The target was a tetratricopeptide repeat protein from the Bacteroidota/Chlorobiota group.

Target sequence: MQNTRLEQLKQYLLNEPDDSFLKYAIATEYIKLDQLDEALNYFTELVTTDENYVGTYYHLGKLYEKLSKKDDAEATYKKGLMIARKAGKMHAAAELQQALNSVLGLDYEDD

Starting minibinder: MSEEEEEEEEEEEEIEEEVKEFLERHPKALKRFKEELREGGISEEEKREVKRDFQELLDWIKKNGNDFSLELLEEAQELFYDWLDFIAEIES

A model of the two together, with the target as the first chain:
């Protein structure tokens, strides 16, 4: 199925190949379309080209959970948490900490 | 939580409020252009203005997007999509 928004995003990315927001947007669009392998490709590329783009780690971790790859999700959340804390991004760190706790079974809601 | 962590949280909230105010201004410009299109179309000069404003938004997100909370990044993405959809409409 063709997605006009996705095609436009890819055109803008061709003009600005180092734009982390465009990669992020394309990856999240692929998640919405349930094309998870494509989403993974763009998020893993984003980690490589801009390791400090904190927005990546929450969604990539959630994507690994959807793929039943809990070890990869845990590692992703931990890396994102380290980066968010070093950059002083405390709201993102709190969200990543909560996601990490959830994948590890450490939250209190189900006990 | 250390005093240093509390200071960083307060600074982050101030930055997020500034970002949020910026993100509220751009929908007003887009709304005006959409009204012009409905009223009789957009001139070639106005198309250039739309594209310039869109490029400024994209450049701003590129420069500042890593400083957004996840919520603000989502809001920025939706605003970007509104502009992108409008650009596609006037280019078609």
């Amino acid at each position: 199925m063709q997605n006009t928004r996705l095609e436009q995003l890819k055109q803008y990315l061709l003009n600005e190949p180092d734009d982390s927001f465009l990669k992020y947007a394309i990856a999240t669009e692929y998640i919405k379309l349930d094309q998870l392998d494509e989403a993974l490709n763009y998020f893993t590329e984003l980690v490589t080209t801009d390791e400090n783009y904190v927005g990546t780690y929450y969604h990539l971790g959630k994507l690994y959970e959807k793929l039943s790859k809990k070890d990869d999700a845990e590692a992703t959340y931990k890396k994102g948490l380290m980066i968010a804390r070093k950059a002083g991004k405390m709201h993102a760190a709190a969200e990543l900490q909560q996601a990490l706790n959830s994948v590890l079974g450490l939250d209190y809601e189900d006990d | 939580m250390s005093e240093e962590e509390e200071e960083e949280e307060e600074e982050e909230e101030e930055i997020e409020e500034e970002v949020k105010e910026f993100l509220e201004r751009h929908p007003k410009a887009l709304k005006r252009f959409k009204e012009e299109l409905r009223e009789g179309g957009i001139s070639e000069e106005e198309k250039r203005e739309v594209k310039r404003d869109f490029q400024e938004l994209l450049d701003w997100i590129k420069k500042n997007g890593n400083d957004f909370s996840l919520e603000l990044l989502e809001e920025a993405q939706e605003l970007f999509y509104d502009w992108l959809d409008f650009i596609a409409e006037i280019e078609s």

Every structure and binding outcome here was predicted by computation rather than measured.

## Mutant 1: L73->W, E78->R

In the starting design, the first template, L73 rested against the target's F21 and Y24, and E78 formed a salt bridge with its K32. With both replacements, predicted affinity fell sharply.

W73 kept those aromatic neighbors and reached target G55, but R78 found no steady partner, and binder L84 lost contacts with target Q8 and L9. Putting a positive charge beside a lysine probably hurt, though the bulky tryptophan may have contributed.

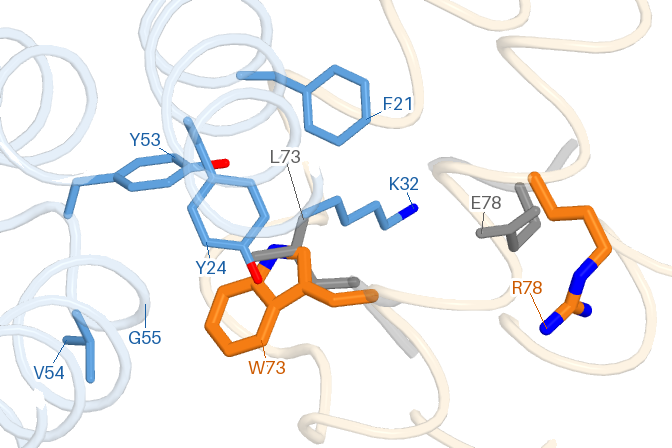
L73->W and E78->R near target F21, Y24 and K32, with old side chains gray, new ones orange and target residues blue. Throughout, dashed lines are the polar contacts of just the one model drawn; the discussion ignores those that don't recur across predictions.

## Mutant 2: N66->G, L73->Y, Y81->R

N66 hydrogen-bonded to the target backbone at N52 and V54, and L73 touched target F21 and Y24. Y81 lay against target R5, L9 and E29, hydrogen-bonding to the last. Under these replacements, modelled binding was far worse.

The binder could not be placed reliably, leaving no contacts to interpret. Losing the asparagine's bonds and putting a charge beside target L9 were both plausible causes.

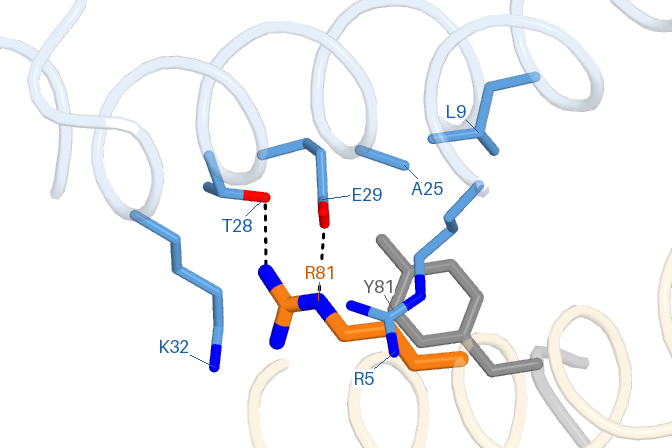
Y81->R beside target R5, L9 and E29.

## Mutant 3: E12->R, K62->L

E12, on the first helix, hydrogen-bonded to the target backbone at M90 and H91. K62, on the second, formed salt bridges with target E16 and D18. The change hurt predicted binding.

R12 only grazed target G88 and M90, while L62 touched target D19 but made no salt bridges. Either loss could have mattered: arginine cannot accept hydrogen bonds as glutamate does, and leucine offers an acidic loop no charge.

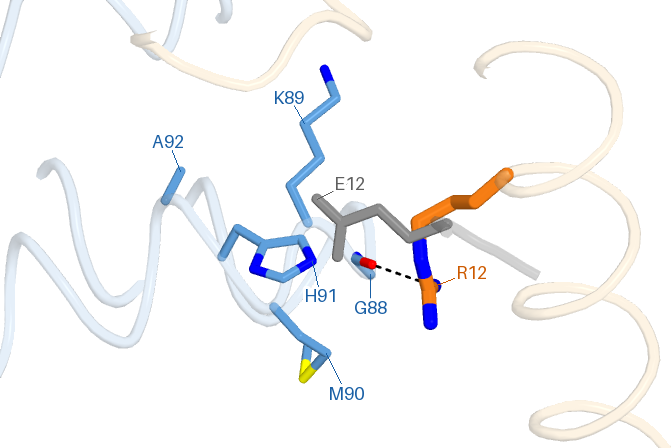
E12->R beside target G88, M90 and H91.

## Mutant 4: E74->D, Y81->F

On the third helix, E74 had no steady target contact, while Y81 touched target R5 and L9 and hydrogen-bonded to E29. Predicted affinity improved, and this mutant became the template.

F81 gave up the hydrogen bond and settled against target R5, L9 and A25, while binder L70 and E71 gained backbone hydrogen bonds with target E95. The site may prefer a nonpolar side chain, although D74, still without a partner, could have helped indirectly.

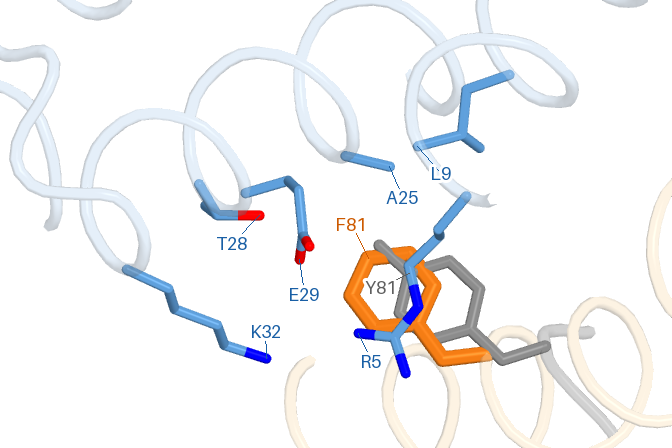
Y81->F among target R5, L9, A25 and E29.

## Mutant 5: D67->W, S69->R

D67 formed a salt bridge with target K89, and S69, in the adjoining loop, brushed target H91 and E95. Under this pair, computed binding was much worse.

W67 leaned on K89 without pairing with its charge, R69 remained peripheral, and binder E71 lost its backbone bond with target E95. Removing an acid and adding a base near the target's lysine was probably unfavorable.

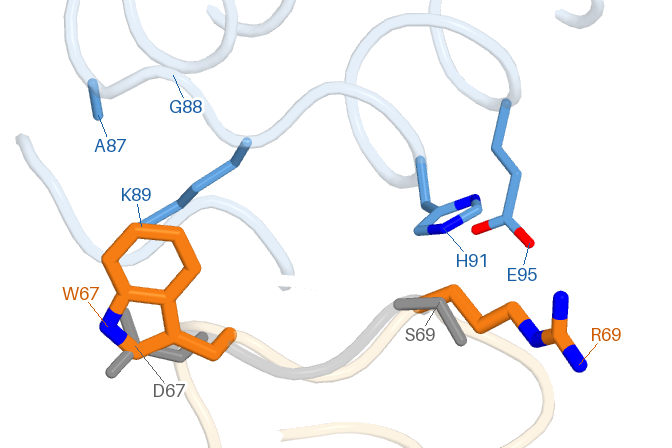
D67->W and S69->R near target K89, H91 and E95.

## Mutant 6: I61->V, E78->G, F81->Y

I61 touched target F21, E78 paired with target K32, and F81 sat against target R5, L9 and A25. The change hurt predicted binding badly.

V61 still reached F21 and Y81 recovered its hydrogen bond to target E29, but G78 lost the salt bridge. That loss, glycine's tendency to loosen helices and the returning hydroxyl could all have contributed.

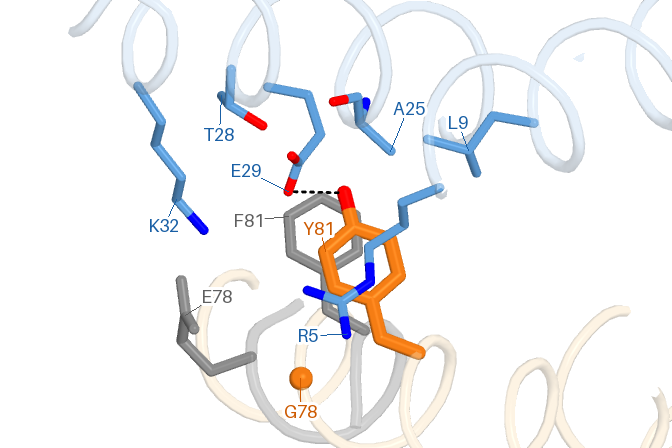
F81->Y and E78->G near target A25, E29 and K32.

## Mutant 7: L70->G, Q77->R, F80->W

L70 nestled against target Y58, A92 and E95. Q77 touched target F21, Y24 and A25 and hydrogen-bonded to T28, while F80 covered target L9, F21 and L22. Modelled affinity dropped.

W80 kept the same neighbors, and R77 moved its hydrogen bond to target Y24. G70 made only backbone bonds, to target H59 and E95. The missing leucine packing was a likely cost, though it was not tested alone.

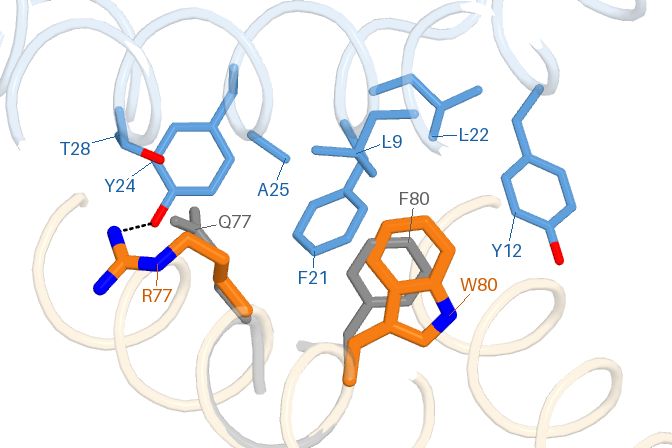
Q77->R and F80->W against target L9, F21, L22, Y24 and T28.

## Mutant 8: E12->Q, L58->Y

E12 bonded to the target backbone at M90 and H91, and L58 lay against target F21 and L22. Under these replacements, predicted binding was better, and both were carried forward.

The binder's new Y58 retained those hydrophobic contacts and added a hydrogen bond to target D19, whereas Q12 had no steady partner in this model. A close approach between binder D59 and target E16, both negative, also disappeared. Fuller packing by the ring and less repulsion may have explained the gain.

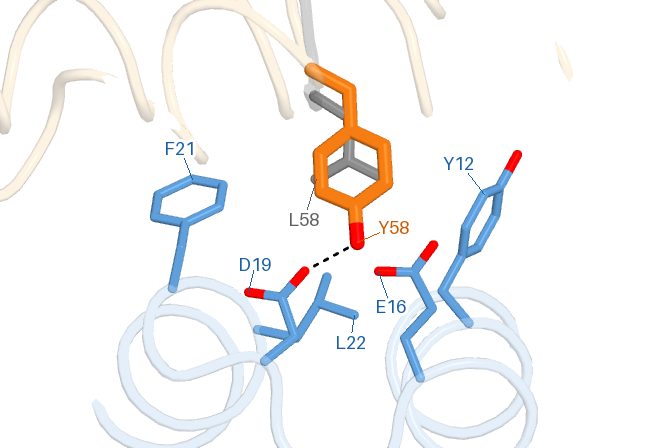
L58->Y beside target D19, F21 and L22.

## Mutant 9: E9->L, F81->L

Binder E9 had no lasting contact, while F81 touched target R5, L9 and A25. The change was roughly neutral for predicted binding, so the template stayed.

The leucine at binder position 9 found no partner either. L81 kept target R5 and L9 but no longer reached A25, suggesting that a hydrophobic side chain sufficed here without a ring.

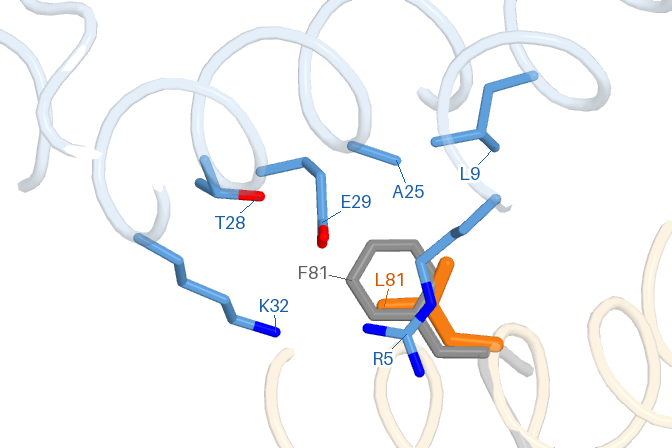
F81->L beside target R5, L9 and A25.

## Mutant 10: N66->A, F80->Q, F81->R

N66 bonded to the target backbone at N52 and V54. F80 touched target L9 and F21, and F81 met target R5, L9 and A25. Computed affinity fell steeply.

No dependable bound arrangement emerged, so the explanation rested on chemistry. Alanine cannot make side-chain hydrogen bonds, and the polar replacements probably suited the target's hydrophobic patch poorly.

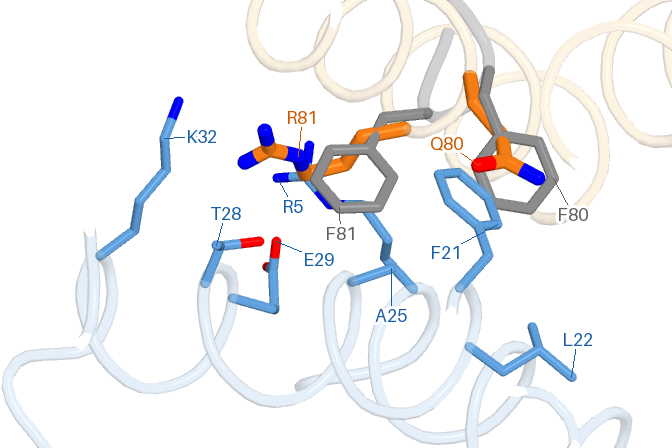
F81->R and F80->Q near target R5, F21, L22 and A25.

## Mutant 11: E5->D, F54->M

E5 did not steadily engage the target, while F54 leaned on target Y12. Under this pair, predicted binding was essentially unaffected, and neither replacement was kept.

D5 remained unengaged, and M54 took over the contact with Y12. Methionine's flexible, nonpolar chain apparently covered the tyrosine about as well as a ring did.

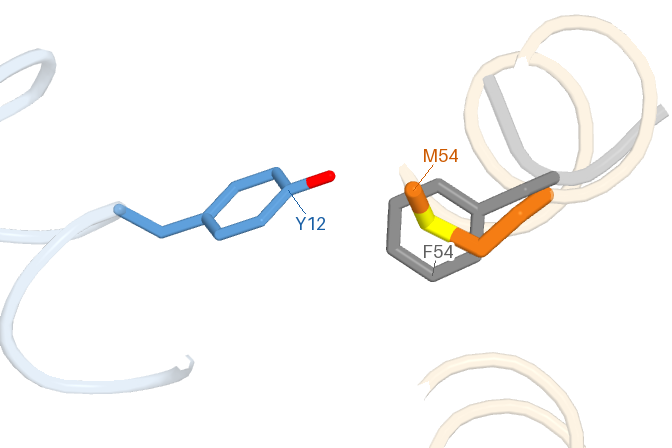
F54->M beside target Y12.

## Mutant 12: F54->K, K62->L

F54 rested on target Y12, and K62 paired with target E16 while touching D19. The change hurt modelled binding.

K54 scarcely reached Y12, and L62 lost the salt bridge and only skimmed D19. K62->L had also featured in mutant 3, hinting that this charge mattered, though both times another replacement accompanied it.

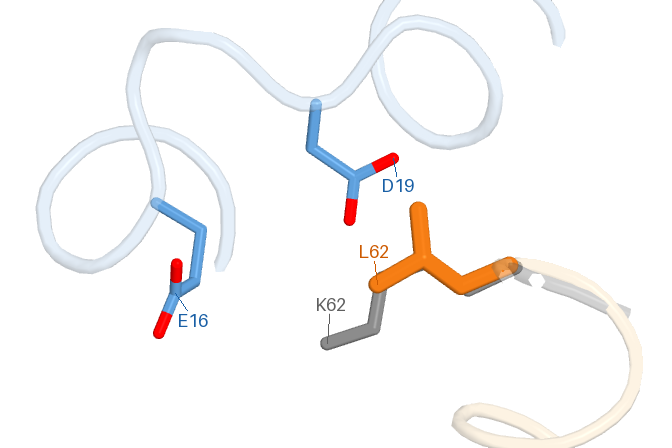
K62->L beside target E16 and D19.

## Mutant 13: P27->K, Q77->K, F81->L

P27 had no steady target contact. Q77 touched target F21, Y24 and A25 and bonded to T28, while F81 met target R5, L9 and A25. Predicted affinity rose, making this mutant the template.

K77 preserved the glutamine's contacts and also packed against T28, despite the nearby positive charge of target K32. L81 touched target R5, L9 and E29. Binder E8, E9 and L70 gained contacts with target M90, H91 and L96, respectively.

Because F81->L had looked neutral in mutant 9, the gain may have come from lysine's longer reach at 77 or from removing a proline from the first helix.

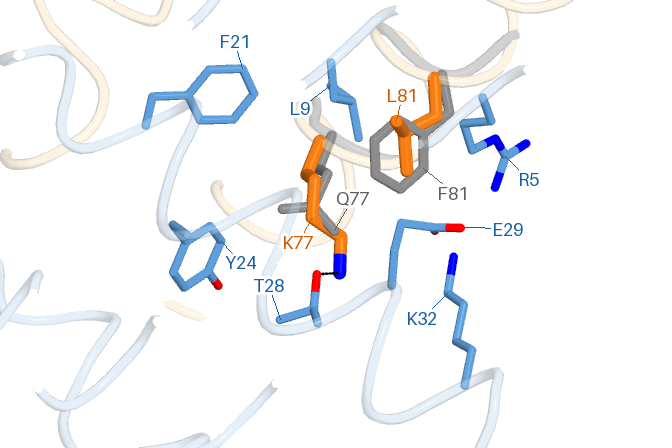
Q77->K and F81->L near target R5, L9, Y24, T28 and K32.

## Mutant 14: E9->K, S69->L, K77->M

E9 now hydrogen-bonded to target H91, S69 lightly touched target H91 and E95, and K77 bonded to target T28. Under these replacements, expected binding was far worse.

Neither K9 nor L69 held a steady contact. M77 kept target F21, Y24 and A25 but lost T28, and binder E8, Q12 and E16 lost contacts around target M90 and H91. Both the missing polar tip at 77 and the loosened first helix may have counted.

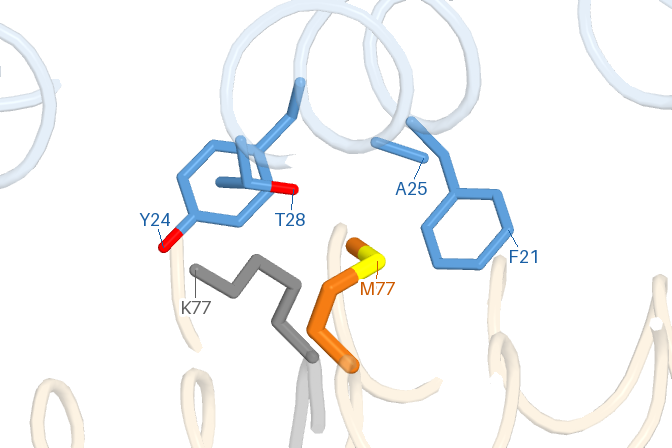
K77->M among target F21, Y24, A25 and T28.

## Mutant 15: Q12->E, Y58->F, L70->I

In this template, Q12 bonded to the backbone of target H91, and binder Y58 bonded to target D19. L70 sat among target V54, Y58, A92, E95 and L96. The change made little difference to predicted binding and was not adopted.

E12 added a bond to the backbone of target M90, F58 lost target D19 but kept Y12, F21 and L22, and I70 gained target G55 while losing V54 and L96. The hydroxyl at binder position 58 seemed dispensable, unless gains elsewhere offset its loss.

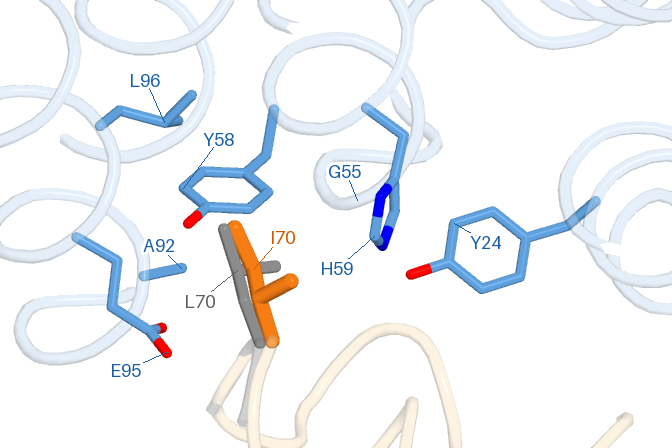
L70->I near target G55, Y58, A92 and L96.

## Mutant 16: D53->N, L70->I

D53 had no regular target partner, and L70 occupied the site lined by target V54, Y58 and L96. Modelled affinity held about level, and the template was retained.

N53 made no steady contact either. I70 traded target V54 for G55 and kept its other neighbors, suggesting that either branched hydrophobic shape could fit.

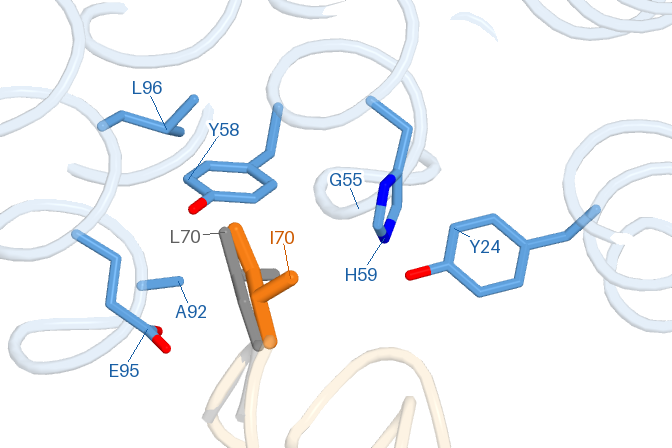
L70->I among target G55, Y58, E95 and L96.

## Mutant 17: E16->N, L70->I

Binder E16 lay against target H91 and hydrogen-bonded to it, while L70 sat by target Y58, A92 and L96. Under this pair, predicted binding was about the same, and the template stood.

N16 hardly reached H91, binder E8 and E9 lost their target contacts, and I70 again exchanged target V54 for G55. These first-helix contacts therefore seemed to contribute little.

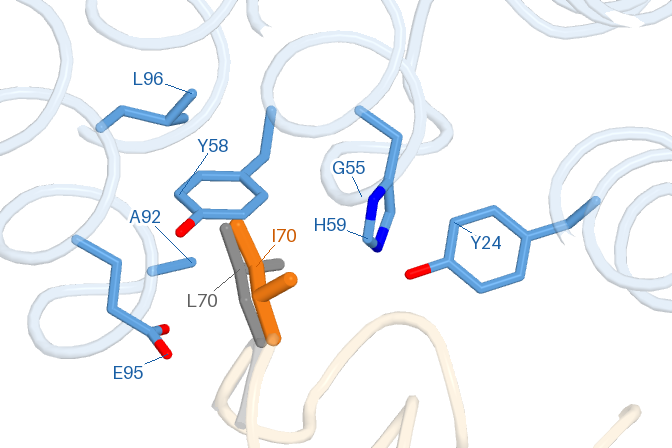
L70->I beside target G55, Y58, A92 and E95.

## The final design

The best design overall was mutant 13, with far better predicted binding than the start. It carried E12->Q, P27->K, L58->Y, E74->D, Q77->K and Y81->L, the last by way of phenylalanine.

Final sequence: MSEEEEEEEEEQEEIEEEVKEFLERHKKALKRFKEELREGGISEEEKREVKRDFQELYDWIKKNGNDFSLELLDEAKELFLDWLDFIAEIES

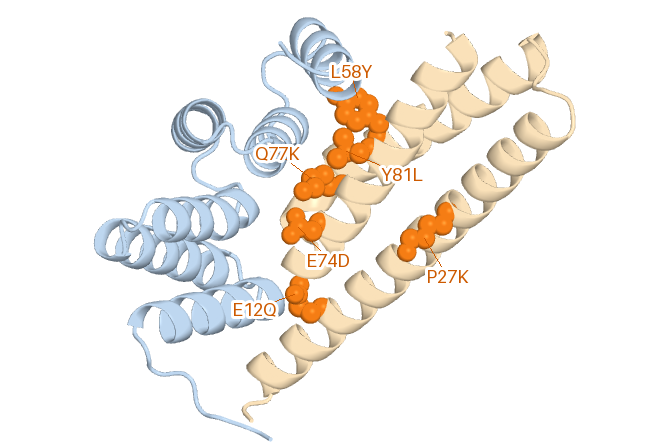
The final complex, with the target pale blue, the binder pale orange and side chains that differ from the start shown as orange spheres.

## What the predictions favored

The predictions favored hydrophobic cover for the target's L9, Y12, F21 and L22, supplied by binder positions 54, 58, 61, 73, 80, 81 and 84. Phenylalanine or methionine suited 54, an aromatic ring suited 58, and leucine or phenylalanine suited 81. At 70, leucine or isoleucine filled a separate site by target Y58 and A92.

Around that core, the preferred designs matched polar partners: binder K62 with target E16, D67 with target K89, E78 with target K32 and D85 with target R5. They kept N66 against the target backbone and a long, polar-tipped side chain at 77 reaching target T28. In the final model, D74 also bonded to target Y24 and H59.

Since replacements always came in groups, the warnings remained inferences. The predictions argued against removing those salt bridges, shortening N66, placing glycine at 70 or 78, crowding 73 with a large ring, or putting charged or strongly polar side chains at 54, 80 and 81.